# Tuning a minibinder against an MmcQ/YjbR family protein

The target was an MmcQ/YjbR family DNA-binding protein from Budviciaceae, or possibly one domain of it.

Target sequence: MDKQDCIKYCLTQVGSVHDYQPLWEADRVKVGGKIFAILSDLNGRPCISLKCSPALAERLRDEYQDIIPGYHLNKALWNTLFLDGTLEGTLIKNMIDISYQEVRALLPAYVKKSLAAGESSKAIQ

Starting minibinder, 87 residues: MIKFEKQSDKLKKAEEESTSGNLKPLIELLKSMSSDEIYSELSKKYSPEKLKEIAEDLESSLEDMDAGARIISLIIIGAIKDYLARQ

The site on the target combined strands bearing charged side chains with two loops, P22 to W24 and G70 to K75. All structures and changes in binding described here were computed, not measured. Each step mutated the best design so far, called the current lead.

## Step 1: M1S/D66N

M1S/D66N, in the binder's loops, lowered predicted affinity. Neither this variant nor the starting design could be placed reliably on the target, so contacts offered no explanation.

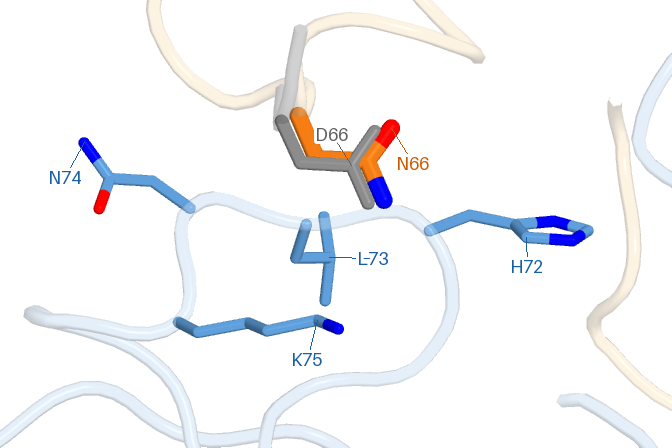
D66N near target H72, L73, N74 and K75, with the old side chain gray, the new one orange and target residues blue. Only one of the repeated predictions is pictured each time, with dashes for its possible hydrogen bonds; some don't hold up in repeat predictions, and the text doesn't count them.

## Step 2: I71E

I71E was expected to enhance affinity and became the current lead. The new glutamate, in helix 5, had no lasting target contact, leaving the benefit of a charged side chain there unexplained.

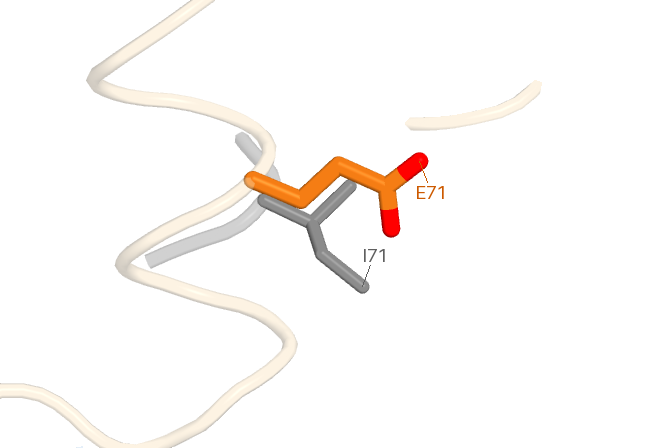
I71E, with no target residue near enough to draw.

## Step 3: K45L/Y46F

With K45L/Y46F, the design was predicted to bind more tightly, and both mutations were kept. Binder position 45, in helix 3, engaged the target neither before nor after. Loop residue 46 still rested against target P22, whose nonpolar ring may prefer a partner without a hydroxyl, although either mutation could have been responsible.

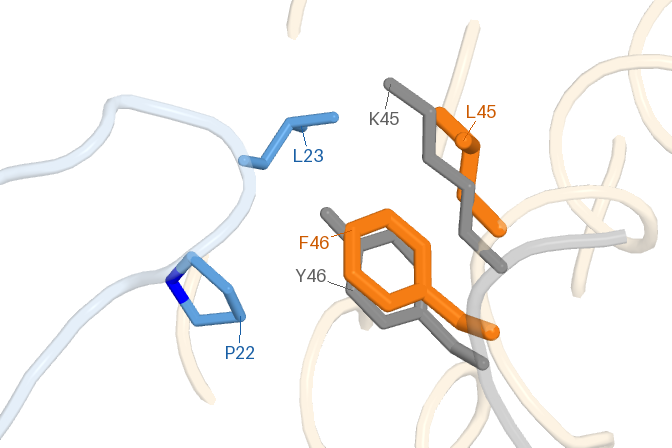
K45L/Y46F with target P22 and L23.

## Step 4: A69Y

Predicted affinity was lower with A69Y. The helix 5 alanine had lain against target H72; tyrosine kept that contact and added packing and a hydrogen bond to target W24. The binder's N-terminus also gained contacts, so any cost, perhaps from accommodating the bulky ring, was not evident from contacts alone.

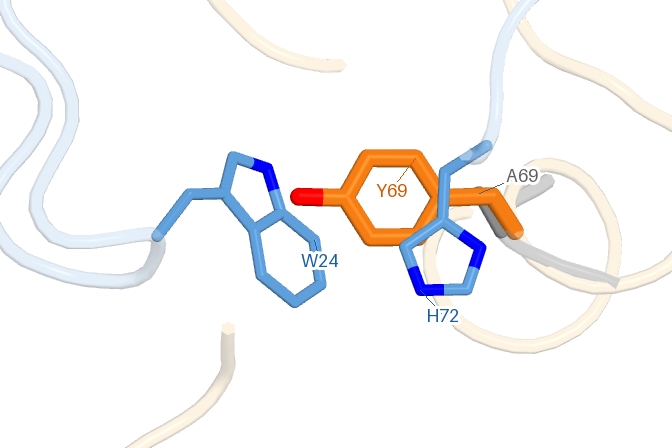
A69Y with target W24 and H72.

## Step 5: L23T/K50I

L23T/K50I was expected to reduce affinity. Binder L23, in helix 2, had packed against target H72, which the shorter threonine only grazed. In helix 4, isoleucine lost the contact that lysine had made with target P22. Either loss may have outweighed new contacts from binder I2 and K3.

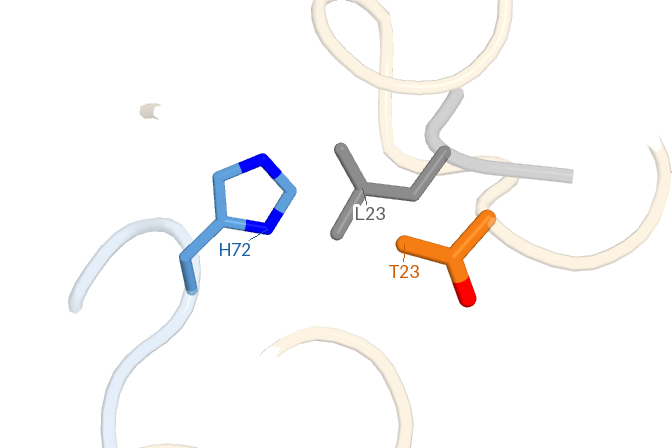
Binder mutation L23T with target H72.

## Step 6: E5K/K6F

E5K/K6F gave much higher predicted affinity and was carried forward. In the N-terminal loop, E5 had lacked a stable partner, whereas K5 formed a salt bridge with target E25 and a backbone hydrogen bond with target L23, packing against both. Reversing the charge plausibly suited this acidic neighbor.

Binder M1 also gained contacts with target L42 and S49, and binder I2 a backbone hydrogen bond with target Y71. Residue 6 held no target contact in either form, but an indirect contribution remained possible.

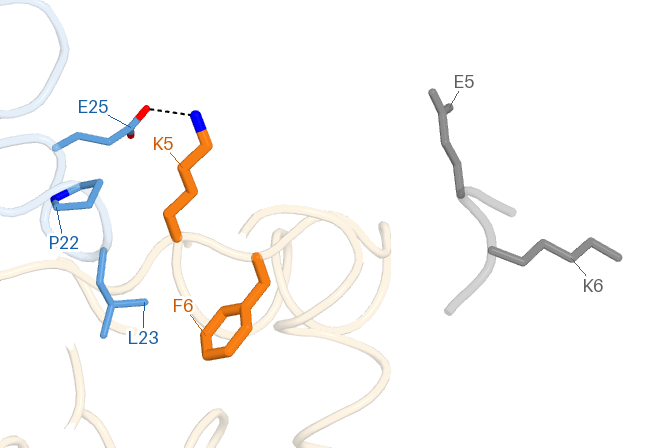
E5K/K6F with target P22, L23 and E25, the old binder overlaid on the new pose.

## Step 7: K3N/D66S

The K3N/D66S variant was predicted to bind more weakly. Binder residue 3 traded a hydrogen bond to the backbone of target D41 for packing against target W24. Serine at loop position 66 preserved the backbone bond to target H72 but, being neutral, lost the salt bridge to target K75.

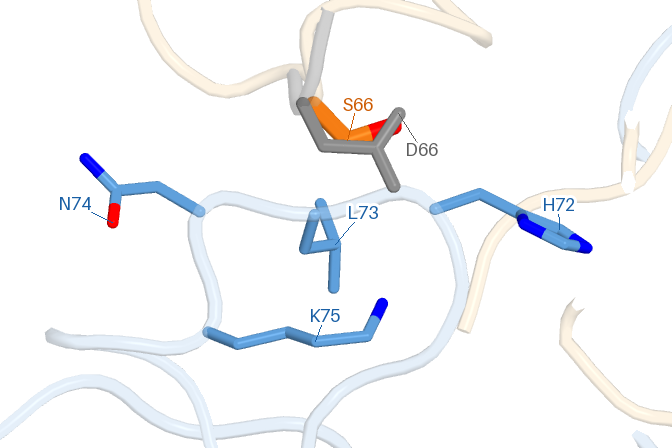
D66S with target H72, L73, N74 and K75.

## Step 8: K3N

K3N alone also lowered predicted affinity. Asparagine again lay against target W24 without bonding to target D41, suggesting that lysine's reach or charge mattered. This mutation could therefore have accounted for the previous result.

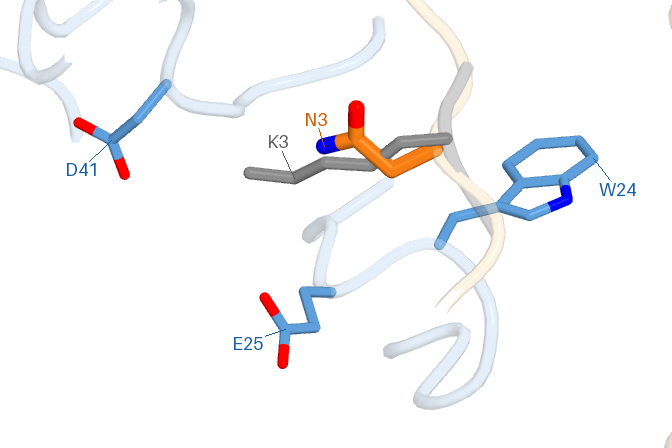
K3N with target W24, E25 and D41.

## Step 9: L58D/D66Q

L58D/D66Q was expected to reduce affinity sharply. Leucine in helix 4 had nestled against target L23 and W24, and aspartate, presumably ill suited to that hydrophobic patch, engaged neither. Binder Q66 kept its backbone bond to target H72 but lacked the salt bridge to target K75. The binder's N-terminus also lost hydrogen bonds.

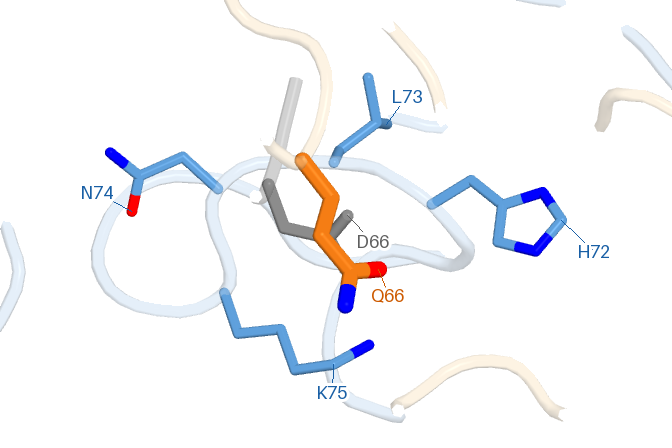
D66Q with target H72, L73, N74 and K75.

## Step 10: F6K/E63P

Predicted affinity was far lower for F6K/E63P. Proline removed the salt bridge to target K34 and may have distorted helix 4. Residue 6 still had no regular partner, yet the binder M1 and I2 contacts gained in step 6 vanished. F6 may have helped position the N-terminus, though the accompanying proline left this uncertain.

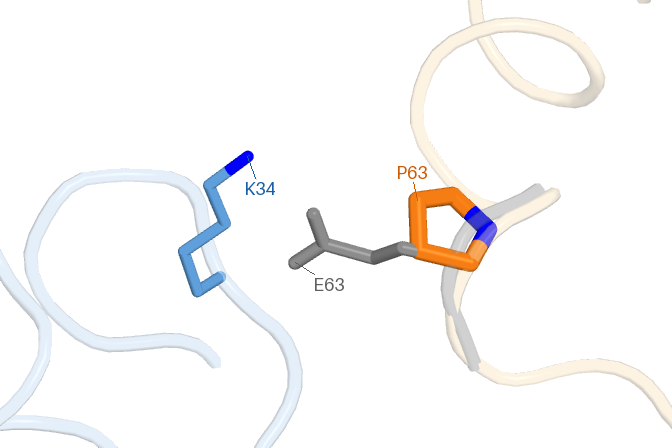
E63P with target K34.

## Step 11: K3N/G21N

K3N/G21N left predicted affinity essentially unchanged and was not adopted. Binder N3 again exchanged target D41 for W24, while loop residue 21 went from brushing target H72 to brushing target K75. Because K3N alone had been unfavorable, G21N appeared to compensate, although such faint contact hardly explained how.

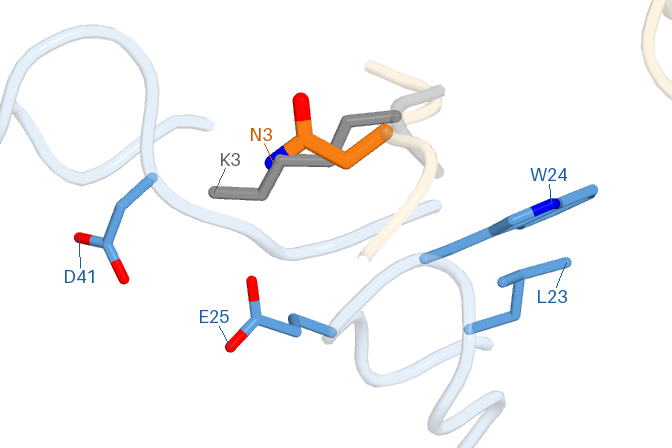
K3N with target L23, W24, E25 and D41.

## Step 12: I76V

After I76V, the design was predicted to bind more weakly. Both side chains, in helix 5, only skimmed target L23, so the interface gave no clear reason. The missing methyl group may have loosened the binder's own packing.

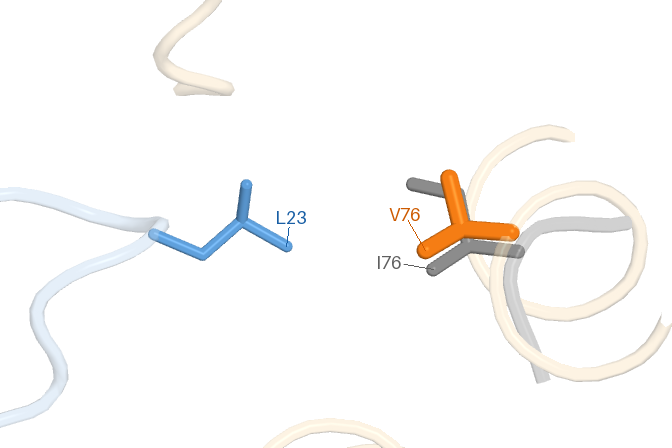
I76V with target L23.

## Step 13: I54H/L58K

I54H/L58K, both in helix 4, brought a large drop in predicted affinity. Histidine retained isoleucine's contact with target L23, but lysine scarcely reached that residue and lost target W24. Together with step 9, this suggested that position 58 needed a hydrophobic side chain rather than either charge, though neither substitution was tested alone.

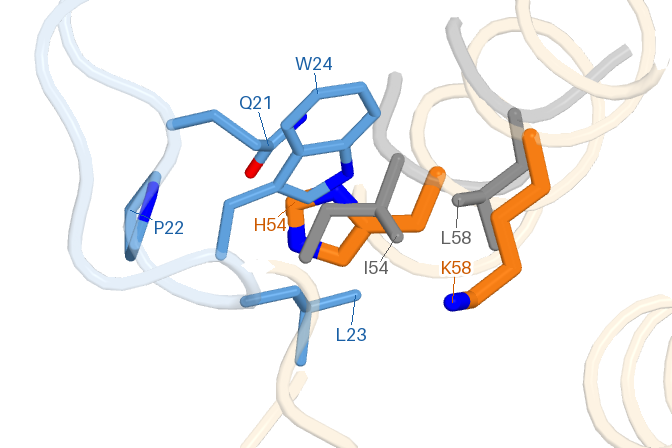
I54H/L58K with target Q21, P22, L23 and W24.

## Step 14: F4Y/S35N

F4Y/S35N was expected to reduce affinity. The ring at loop position 4 still met target L23, and position 35, in helix 3, remained uninvolved. Elsewhere, binder D64 lost its salt bridge to target K51, and binder M1 and K5 lost some packing, perhaps reflecting a shifted fit.

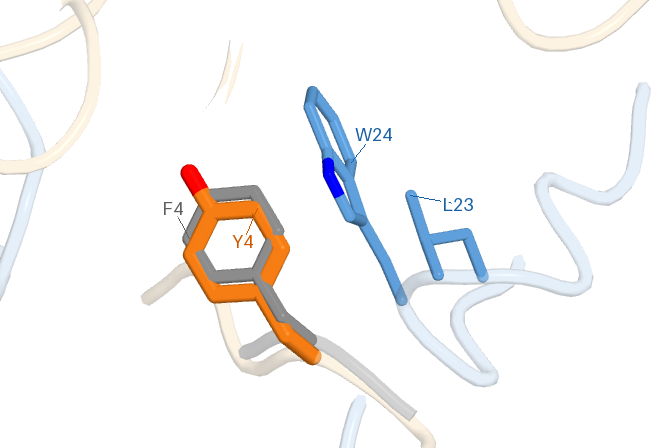
F4Y with target L23 and W24.

## Step 15: K24E/K81L

Predicted affinity was about the same with K24E/K81L, so the current lead stayed. These positions, in helices 2 and 5, made no persistent target contact before or after, which may explain their tolerance.

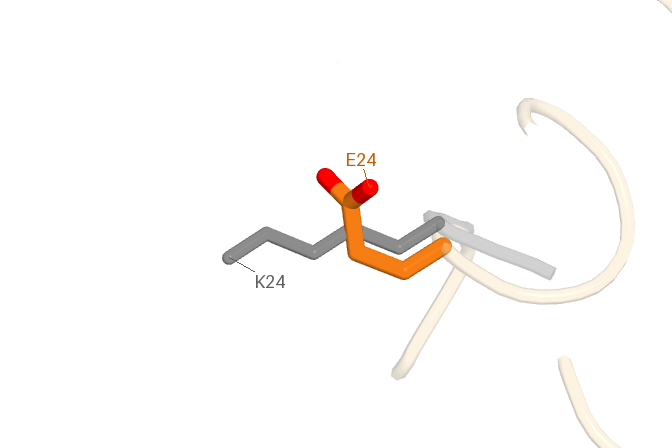
K24E, with no target residue within drawing range.

## Step 16: K3V/D57E

The K3V/D57E design was predicted to bind far more weakly. In helix 4, D57 had hydrogen-bonded to target Q21 and formed salt bridges with target R28 and K30. Glutamate kept only the R28 bridge, suggesting that length mattered as well as charge. Valine also gave up lysine's bond to target D41, so both mutations may have contributed.

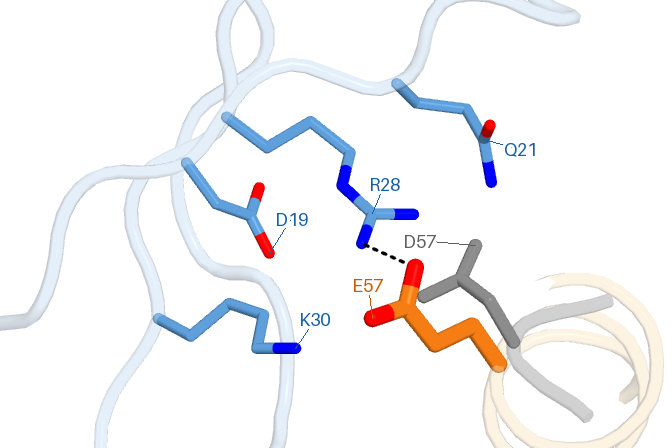
D57E with target D19, Q21, R28 and K30.

## Step 17: S18Y/L42D

S18Y/L42D lowered predicted affinity greatly. Loop residue 18 kept its backbone hydrogen bond to target H72 and added packing there. Binder residue 42, in helix 3, lost its slight contact with target L23, against which binder K5 and F46 also stopped packing. Replacing leucine with a charge may have unsettled the supporting fold.

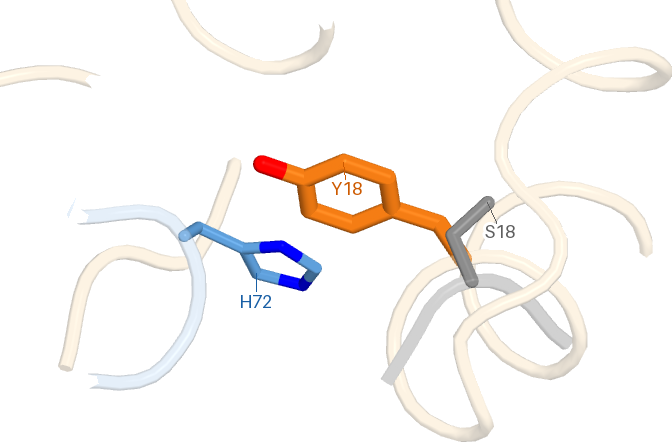
S18Y with target H72.

## Step 18: G21N/S61N

G21N/S61N was expected to enhance affinity and became the current lead. Binder residue 21 again brushed target K75 instead of H72, and residue 61, in helix 4, stayed against target W24. Binder K3 gained packing with target W24 and E25 and a salt bridge to the latter, while binder S18 lost its bond to target H72. Step 11 hinted that G21N helped, but the share due to S61N was unresolved.

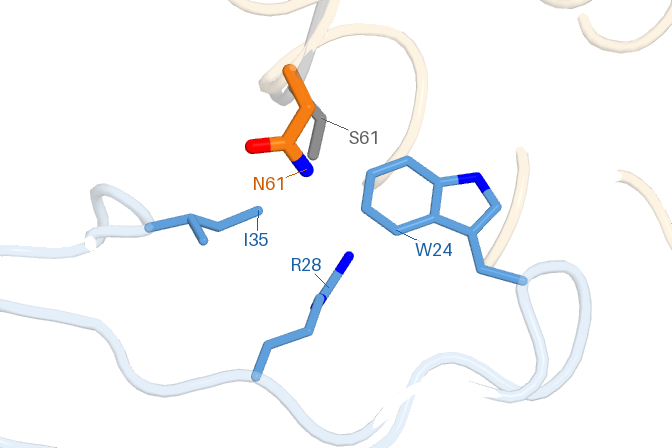
S61N with target W24, R28 and I35.

## The final design and what the target favors

The best design came from step 18 and carried E5K/K6F/G21N/K45L/Y46F/S61N/I71E. It had a confidently modelled interface and was predicted to bind far more tightly than the start.

Final sequence: MIKFKFQSDKLKKAEEESTSNNLKPLIELLKSMSSDEIYSELSKLFSPEKLKEIAEDLESNLEDMDAGAREISLIIIGAIKDYLARQ

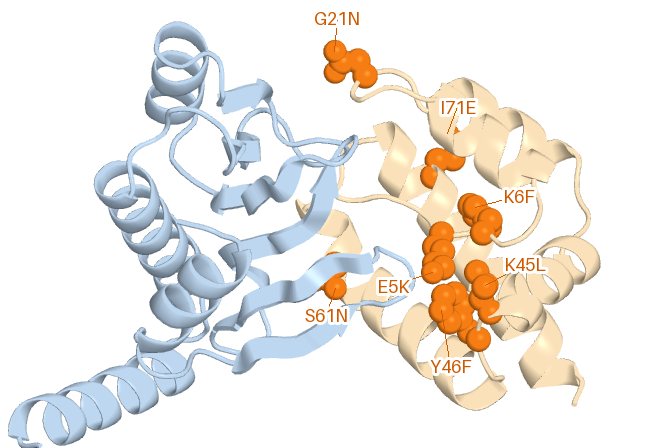
The final complex, with the target pale blue, the binder pale orange and side chains that differ from the start as orange spheres.

The predictions favored hydrophobic cover for the target's P22 to W24 loop, supplied by binder I2, F4, F46, I54 and L58. Against target H72, they favored leucine at binder position 23 and a small alanine at 69. Backbone hydrogen bonds from binder I2, K5, D64 and D66 tied down the two target loops.

The preferred charges complemented the target locally. Binder K3 and K5 faced target E25, and binder D57 paired with target R28 and K30. Binder E63, D64 and D66 met target K34, K51 and K75, respectively.

Single mutations argued against asparagine at binder position 3, tyrosine at 69 and valine at 76. With the caution that these came from paired mutations, the predictions also favored keeping aspartate at 57 and avoiding proline at 63, aspartate at 42 and either charge at 58.